The target is MipA, a structural protein from Moraxellaceae, and the sequence used here may be just one domain of it. The binder is an antibody Fv, numbered sequentially along each chain.

Target sequence: MVGTSYMRITPYGGFKAQVETDALGRSDGTSAKVAHLSRFKAMDDKITIYPELGLQWYNDKYNNYYFGVSEQESRRTGIKAYNADSSITPYVNVSASYAISPRWSAFISQHLEYLSDEQKDSPLVDNRVDSKTKIGFNYQF

Starting heavy and light chains: VH: QVQLVESGGGVVQPGGSLRLSCAASGFTFSSSDMHWVRQVPGKGLEWVAIIDQNSKFIYYADSVQGRFTISRDNSKKTLFLRMNSLRAEDTAVYYCAKELKAKLTLDYWGQGTLVTVSS VL: DIQMTQSPSTLSASVGDRVTITCRASQGIYNSLAWYQQKPGKAPKLLIYKASTLQSGVPSRFSGSGSGTEFTLTITSLQPEDFATYYCQQYYESPTFGQGTKVEIK

Predicted complex (target, then binder):
Amino acid sequence: MVGTSYMRITPYGGFKAQVETDALGRSDGTSAKVAHLSRFKAMDDKITIYPELGLQWYNDKYNNYYFGVSEQESRRTGIKAYNADSSITPYVNVSASYAISPRWSAFISQHLEYLSDEQKDSPLVDNRVDSKTKIGFNYQF
Amino acid sequence: QVQLVESGGGVVQPGGSLRLSCAASGFTFSSSDMHWVRQVPGKGLEWVAIIDQNSKFIYYADSVQGRFTISRDNSKKTLFLRMNSLRAEDTAVYYCAKELKAKLTLDYWGQGTLVTVSS
Amino acid sequence: DIQMTQSPSTLSASVGDRVTITCRASQGIYNSLAWYQQKPGKAPKLLIYKASTLQSGVPSRFSGSGSGTEFTLTITSLQPEDFATYYCQQYYESPTFGQGTKVEIK
């Protein structure tokens, strides 16, 4: 995987641009994003919240890996063949961490992405909004 | 009592690489935002990089962008700076510093570690 | 980037003197200004943040004032341990430091 990013700090938060390409050879896809990222602390610094709003570009190789159905796959599965082009999708992510104690913290993240026509039209997709939730815990030794 | 101890400095040829480490104690490292700041001997201070507590907010000075990588391991209370493609102008004392409650001001600093880039 | 200009570059003073150091920002930064003290061979020490708020453990003879583009650090009665170099730093955006003001014994 080869990627690069750039971020500028402003009084209104950080502005980030990022480009990544698959170094492992699975998708050979490339993605890029531009985003605004903020950070807010609450409850005497026990809670930290990270709103992120951005645009995500995906090239055709990326989209075909995740949303495409080849003719061979179609024949084996019965699913309609589909070839996706490149796309741009808006997204919002909100992450938060909570300091449970000096050594323990919890983390939650909610990611919502409004899929493009190239992604939504795939037979593998049943919803225009892609929603992902992550929850975890960290311990400091 | 807050303590920050840098290590990994040394002499390296131009184009070389180094990895600096900063061991932290006496505060909750995993809830603190961390910085690297450098100072050419006998000259002023130059901010180098920022990383927030969850590694979601990472920013570099334009002079090091693309060559340096800041990272952290919260479980080991350690901050890192990987420096690649080193140039003579990167010669400096490198300080690890703790941010004052997300204010981008630095209330505790380590003792510094010297990096010398010369042929 | 916001440039921070300090004056004077060097200042000679005696113990007991009132010392004033000025820091000017190339654009408005409201009160997002910090002052640091650095002694030879040591790391900088935070003195003041938010232009005028004293950091814990800093003697009351230090004070800061200003807003917008012009800021001052004042030491009301210089002590022997105050001979050092002083830096201002803006944190309105990507942090930048002034070039420093060395306070020397007269």
């Amino acid at each position: 995987m080869v990627g690069t990013s750039y971020m500028r700090i402003t009084p209104y938060g950080g502005f980030k641009a990022q480009v990544e390409t698959d170094a492992l050879g699975r998708s050979d896809g490339t993605s890029a994003k531009v985003a605004h990222l903020s950070r807010f602390k609450a409850m005497d610094d026990k809670i930290t919240i990270y709103p992120e709003l951005g645009l995500q570009w995906y090239n055709d190789k990326y989209n075909n890996y995740y949303f495409g159905v080849s003719e061979q796959e179609s024949r084996r599965t019965g699913i309609k063949a589909y070839n996706a082009d490149s796309s741009i999708t808006p997204y919002v992510n909100v992450s938060a961490s909570y300091a449970i104690s000096p050594r323990w913290s919890a983390f939650i993240s909610q990611h919502l992405e409004y899929l493009s026509d190239e992604q939504k039209d795939s037979p593998l997709v049943d919803n225009r909004v892609d929603s992902k939730t992550k929850i975890g815990f960290n311990y400091q030794f | 009592q807050v303590q920050l101890v840098e290590s990994g400095g040394g002499v390296v040829q131009p184009g070389g690489s180094l990895r600096l480490s900063c061991a932290a104690s006496g505060f909750t490292f995993s809830s603190s935002d961390m910085h690297w700041v450098r100072q050419v001997p006998g000259k002023g201070l130059e901010w180098v990089a920022i990383i927030d507590q969850n590694s979601k907010f990472i920013y570099y000075a334009d002079s090091v962008q693309g060559r340096f990588t800041i990272s952290r391991d919260n479980s080991k209370k350690t901050l890192f700076l990987r420096m690649n493609s080193l140039r003579a102008e990167d010669t400096a004392v490198y300080y690890c510093a703790k941010e004052l409650k997300a204010k981008l001001t630095l209330d505790y600093w380590g003792q510094g570690t010297l990096v010398t880039v010369s042929s | 980037d916001i440039q921070m200009t300090q004056s004077p570059s060097t200042l000679s003073a005696s113990v007991g003197d009132r010392v004033t150091i000025t820091c000017r920002a190339s654009q408005g930064i409201y009160n997002s200004l910090a002052w640091y003290q650095q002694k030879p061979g040591k790391a900088p020490k935070l003195l003041i943040y938010k232009a005028s708020t004293l950091q814990s453990g800093v003697p009351s003879r230090f004070s800061g004032s200003g807003s917008g583009t012009e800021f001052t650090l004042t030491i009301t009665s210089l002590q022997p341990e105050d001979f050092a170099t002083y830096y201002c730093q803006q944190y309105y955006e990507s942090p930048t430091f002034g070039q420093g003001t060395k306070v020397e014994i007269k």

The site spans several strands and their neighbouring loops. It includes the target's stretch from S5 to K16, the exposed ring of Y50, and the basic residues R8, R39 and K41. In the starting design, heavy D33 and E99 form salt bridges with target R39, heavy D62 and light D1 pair with target R8, and heavy CDR-H2 lies across target M7, I9 and Y50.

All structures and outcomes here are computed, and none has been tested at the bench. Each variant is built from the best design so far, the incumbent, and compared with it.

## Variant 1: heavy 52 and 104

Heavy D52M with heavy L104R gives a large predicted loss. The aspartate hydrogen-bonds to target Y50, a role methionine is poorly equipped to fill, while L104 has no regular contact at this stage. The variant cannot be placed confidently on the target, so its new contacts are unknown, and the starting design is kept.

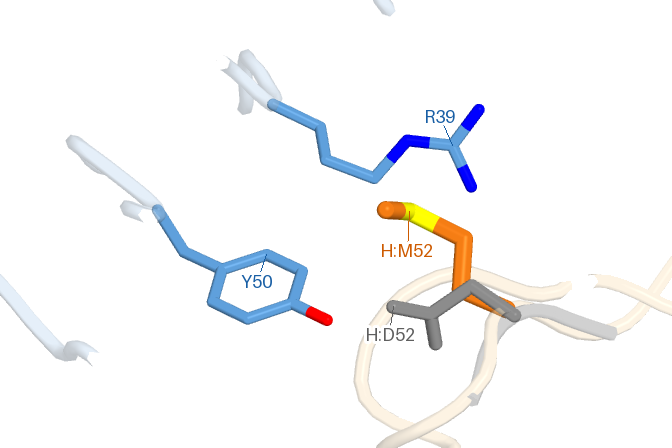
Heavy D52M, overlaid on the incumbent's pose near target R39 and Y50, with the old side chain gray, the new one orange and target residues blue. Here and below, any dashes link polar atoms that lie close in one sampled model; the description keeps to bonds found in a majority of the models.

## Variant 2: heavy 33 and 58

With heavy D33V and heavy I58L, predicted affinity falls sharply and no reliable pose emerges. Valine cannot replace the salt bridge from D33 to target R39. Since I58 only grazes target M7 and leucine is a conservative substitute, the missing charge is the likelier cause.

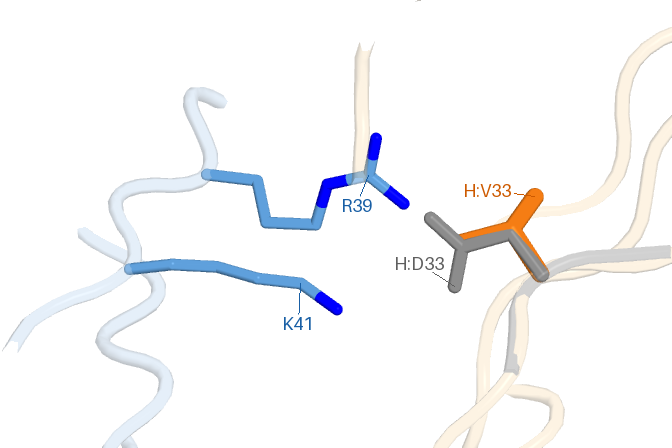
Heavy D33V, overlaid on the incumbent's pose near target R39 and K41.

## Variant 3: heavy 52 and light 92

The variant carrying heavy D52M and light Y92M is expected to be a much weaker binder. It removes both the aspartate that bonds to target Y50 and a ring resting on target P11, and its placement is uncertain. D52M has now fared badly with different partners, which casts suspicion on it without isolating it.

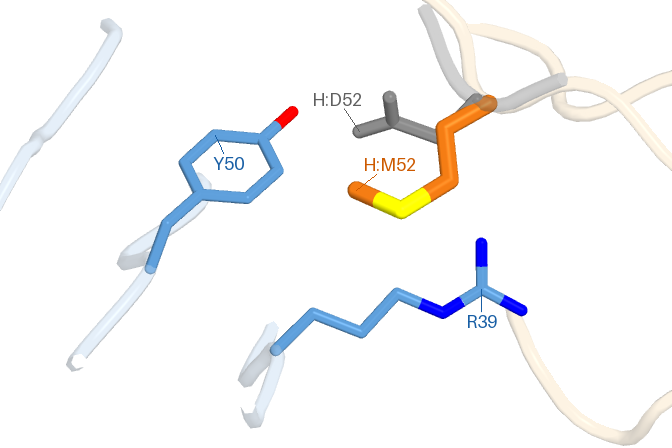
Heavy D52M beside target R39 and Y50.

## Variant 4: heavy 99 and light 93

Heavy E99S and light E93Q bring a predicted gain. Serine gives up the glutamate's salt bridge to target R39, but heavy D52 now forms one, so the arginine seems to have an alternative to E99. Light Q93 lies against target T10 just as the glutamate did. These contacts do not clearly explain the gain. Both mutations pass into the new incumbent.

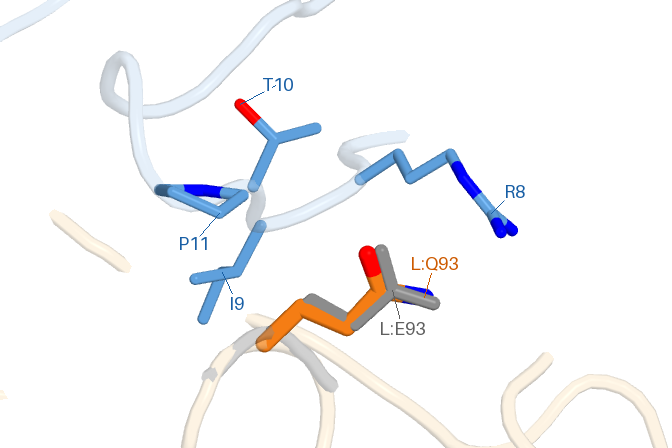
Light E93Q with target R8, I9, T10 and P11.

## Variant 5: heavy 57 and light 94

After heavy F57M and light S94N, predicted affinity rises. Methionine keeps the phenylalanine's contacts with target L37, S38, R39 and Y50, losing the one with M7. Asparagine preserves the serine's hydrogen bond to the backbone of target I9 and also reaches target R8.

Elsewhere, heavy Q53 trades its hydrogen bond to target K41 for one to R39, and the backbone of heavy S31 bonds to K41. A flexible chain at 57 and a longer polar one at 94 may let the loops settle more closely. Both are carried forward.

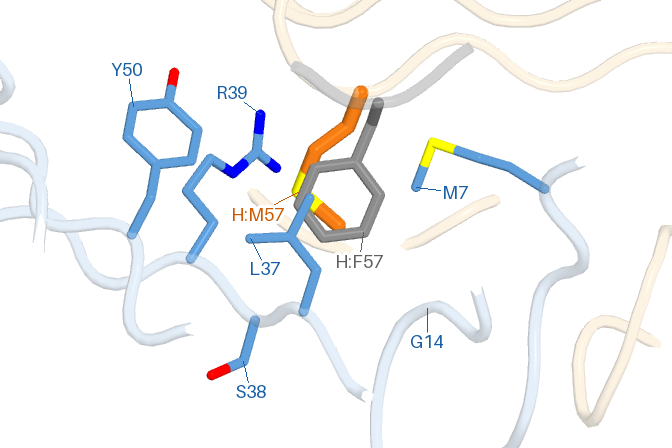
Heavy F57M among target M7, L37, S38, R39 and Y50.

## Variant 6: heavy 56 and 99, light 32

Combining heavy K56Y, heavy S99E and light S32H yields a design expected to be a stronger binder. Tyrosine takes the lysine's place against target Y50. The restored E99 makes no lasting contact, and neither did the serine. Light H32 adds something new, lying against target Y12 and hydrogen-bonding to it, where serine had no regular partner.

Heavy W47 and I50 also close in on target I9, and heavy M57 reaches target G13. The wider interface plausibly explains the gain, though no single mutation can claim it. All three enter the incumbent.

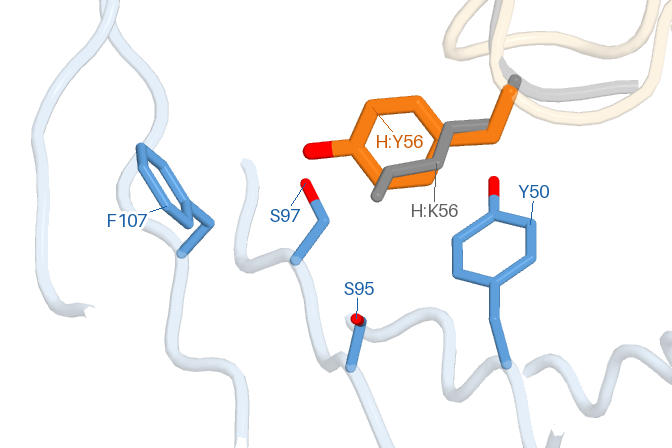
Heavy K56Y near target Y50, S95, S97 and F107.

## Variant 7: heavy 33 and 57

Heavy D33F and heavy M57F produce a steep predicted loss, with no dependable pose. Phenylalanine at 57 was accommodated in earlier designs. At 33 it replaces the acid paired with target R39 by a bulky, uncharged ring, which seems the more disruptive change.

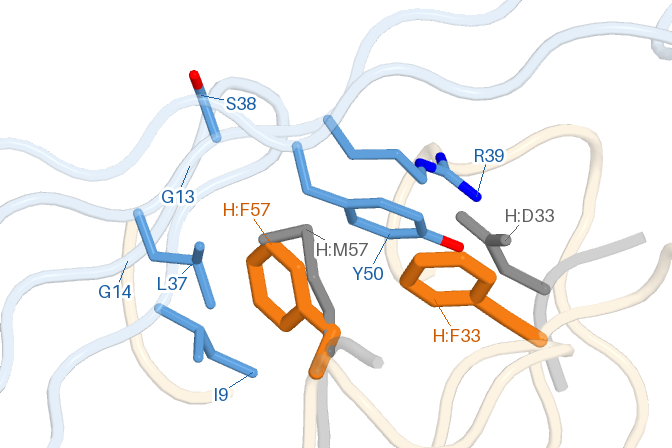
Heavy M57F and D33F near target I9, G13, L37, R39 and Y50.

## Variant 8: heavy 56 and 102, light 93

Heavy Y56Q, heavy A102E and light Q93D leave predicted affinity about level. Glutamine still leans on target Y50, suggesting that position 56 need not be aromatic. A102 only brushed target P11 and R39, and the glutamate finds no stable partner. Light 93 stays at the fringe of target R8, I9 and T10. Neither added acid forms a salt bridge, and the incumbent stays.

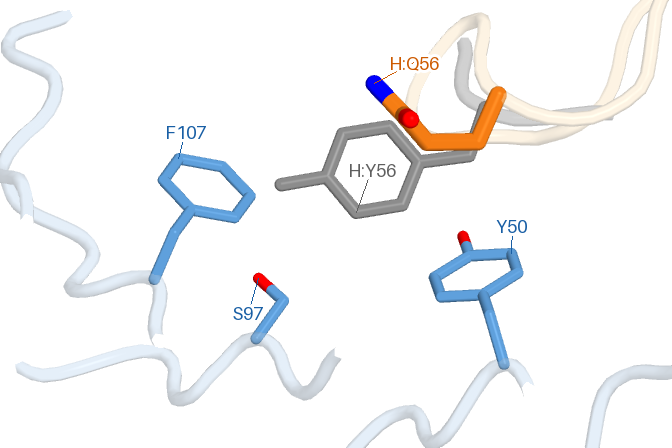
Heavy Y56Q near target Y50, S97 and F107.

## Variant 9: heavy 33 and 59

Predicted affinity falls a long way with heavy D33S and heavy Y59I. Serine still hydrogen-bonds to target R39 but cannot offset its charge. Y59 spanned target M7, R8, I9, G14 and K16, whereas the shorter isoleucine reaches only M7 and I9. The binder shifts, drawing heavy W47 and I50 away from target I9. Either mutation, or both, could be responsible.

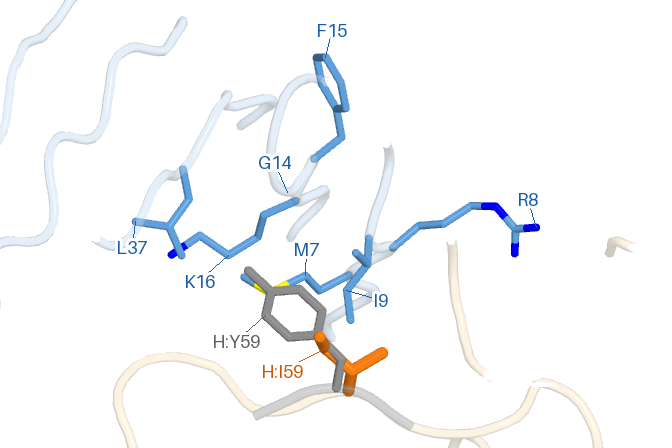
Heavy Y59I with target M7, R8, I9, G14 and K16.

## Variant 10: heavy 59 and light 94

Pairing heavy Y59V with light N94W leads to a large predicted loss and an unresolved binding position. Valine is probably too short to cover the surface beneath the tyrosine. Light N94 sits close enough to target I9 for their backbones to hydrogen-bond, so tryptophan may crowd that spot, besides removing the asparagine's own bond to the I9 backbone.

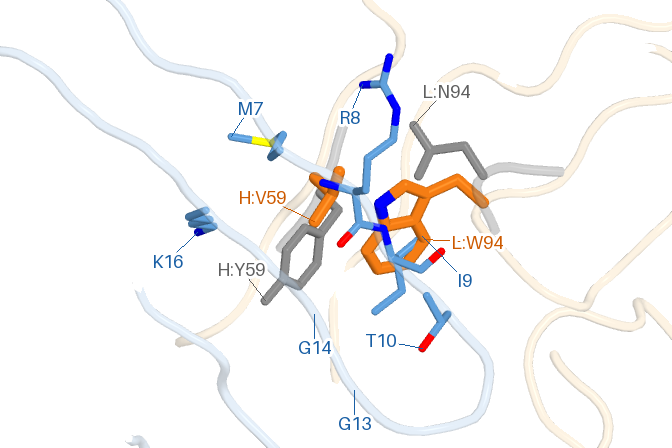
Heavy Y59V and light N94W, overlaid on the incumbent's pose near target M7, R8, I9, G14 and K16.

## Variant 11: heavy 52 and light 91

A design with heavy D52T and light Y91R is expected to be a far weaker binder, and it finds no convincing pose. D52 now links target R39 and Y50, and threonine, though polar, lacks the charge for the salt bridge. Light Y91 only skims target P11, but an arginine there could disturb its loop or add unwelcome positive charge.

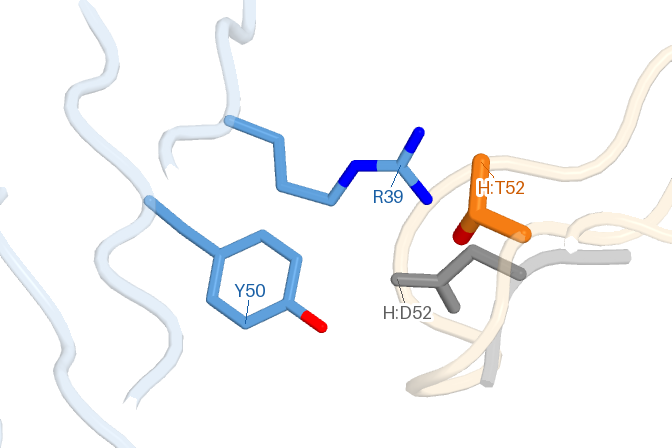
Heavy D52T, overlaid on the incumbent's pose near target R39 and Y50.

## Variant 12: heavy 31 and 57

For heavy S31K and heavy M57P, the predicted loss is large. S31 bonded through its backbone to target K41 and rested against D45, but lysine hardly meets either. Proline makes only glancing contact with target M7, L37 and Y50, and its rigid ring may distort CDR-H2. Heavy W47 and I50 leave target I9, and a new hydrogen bond from light Q93 to target R8 does not appear to compensate.

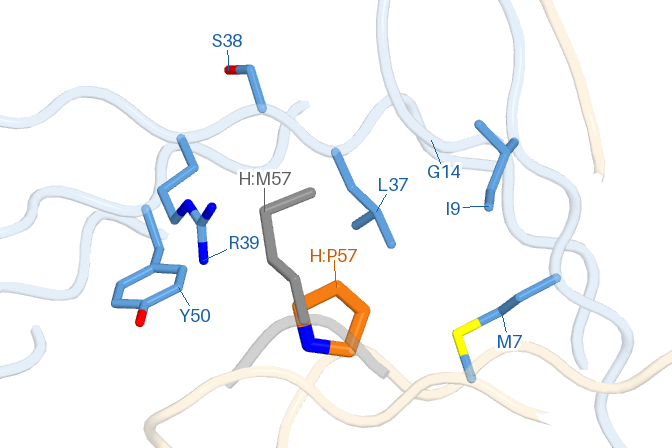
Heavy M57P among target M7, I9, L37, R39 and Y50.

## Variant 13: heavy 33 and light 94

Heavy D33I together with light N94Y makes predicted affinity fall heavily. The variant again strips an acid from target R39 and puts a large ring where asparagine fitted against target R8 and I9. With no trustworthy pose, the two effects cannot be told apart.

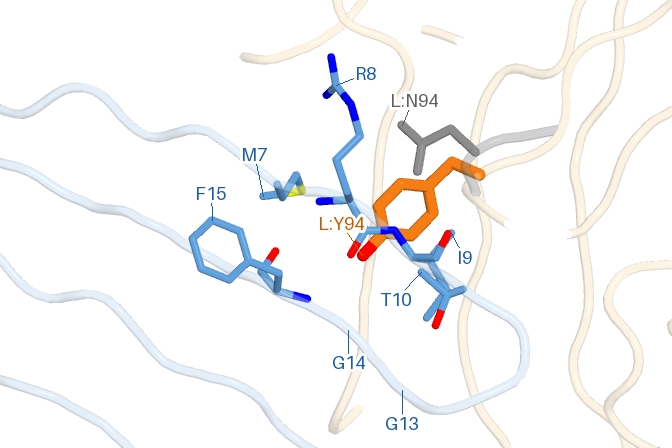
Light N94Y, overlaid on the incumbent's pose near target R8, I9 and T10.

## Variant 14: heavy 56 and 104

With heavy Y56R and heavy L104G, the design is expected to be a weaker binder. Arginine maintains contact with target Y50, as lysine, tyrosine and glutamine all did. In the incumbent, L104 lies against target I9, T10 and P11, and glycine gives this up. Heavy W47 and I50 lose target I9 as well, so reduced nonpolar packing is a reasonable explanation. The incumbent is retained.

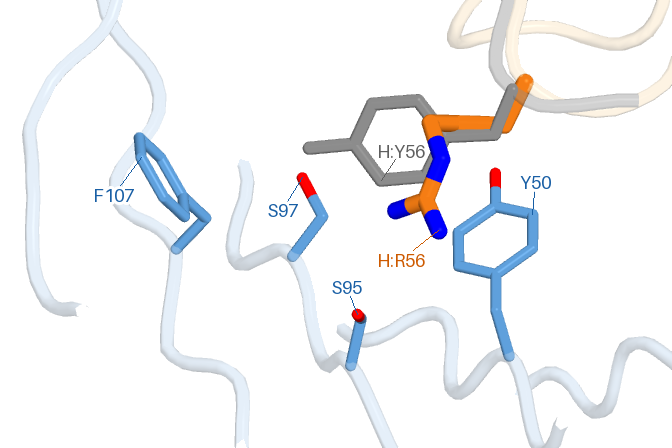
Heavy Y56R near target Y50, S95, S97 and F107.

## Variant 15: heavy 31, 33 and 104

Heavy S31R, heavy D33L and heavy L104V result in a large predicted loss, and the complex cannot be modelled with confidence. Together they put a positive charge near target K41, remove a salt bridge to target R39 and shorten the side chain facing target I9, T10 and P11. Any of these could contribute.

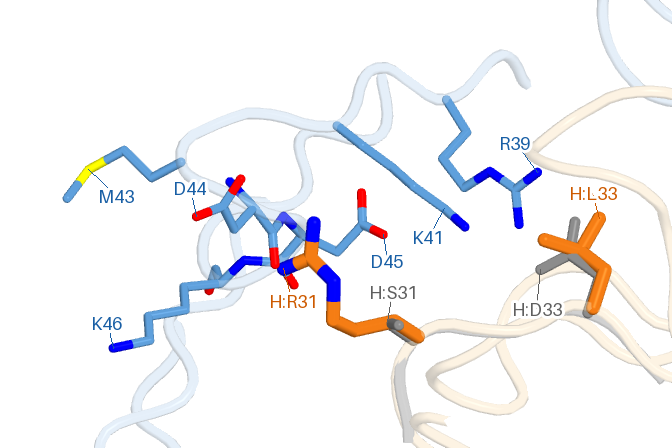
Heavy S31R and D33L, overlaid on the incumbent's pose near target R39, K41 and D45.

## The final design and what the site favors

The best design overall is variant 6. It has a confidently modelled interface and is expected to be a much stronger binder than the start. It carries heavy K56Y and F57M and light S32H, E93Q and S94N, with heavy 99 back at its original glutamate.

Final heavy and light chains: VH: QVQLVESGGGVVQPGGSLRLSCAASGFTFSSSDMHWVRQVPGKGLEWVAIIDQNSYMIYYADSVQGRFTISRDNSKKTLFLRMNSLRAEDTAVYYCAKELKAKLTLDYWGQGTLVTVSS VL: DIQMTQSPSTLSASVGDRVTITCRASQGIYNHLAWYQQKPGKAPKLLIYKASTLQSGVPSRFSGSGSGTEFTLTITSLQPEDFATYYCQQYYQNPTFGQGTKVEIK

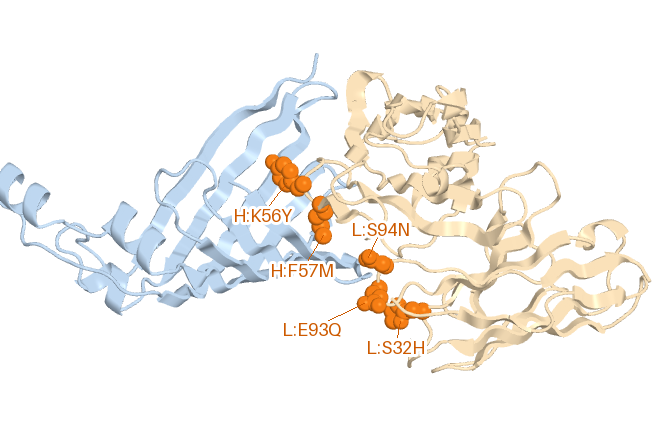
The whole final complex, with the target pale blue, the binder pale orange and side chains that differ from the start as orange spheres.

The predictions favor aspartates at heavy 33 and 52, both paired with target R39, with D52 also bonding to target Y50. Every variant replacing either shows a large predicted loss, although other mutations always come along. Target R8 likewise has acidic partners in heavy D62 and light D1, which were never varied.

Around target I9, the predictions favor broad packing from tyrosine at heavy 59 and leucine at heavy 104, supported by heavy W47 and I50. Methionine at heavy 57 suits the neighbouring surface of target L37, R39 and Y50. On the light chain, the favored designs use a compact polar residue, asparagine, at 94 against the target's I9 backbone, and histidine at 32 to reach target Y12. Heavy 56 and 99 and light 93 appear more forgiving.

On this evidence, the changes to avoid are neutralizing heavy 33 or 52, shrinking heavy 59 or 104, and introducing proline at heavy 57, a large aromatic at light 94 or a long basic side chain at heavy 31.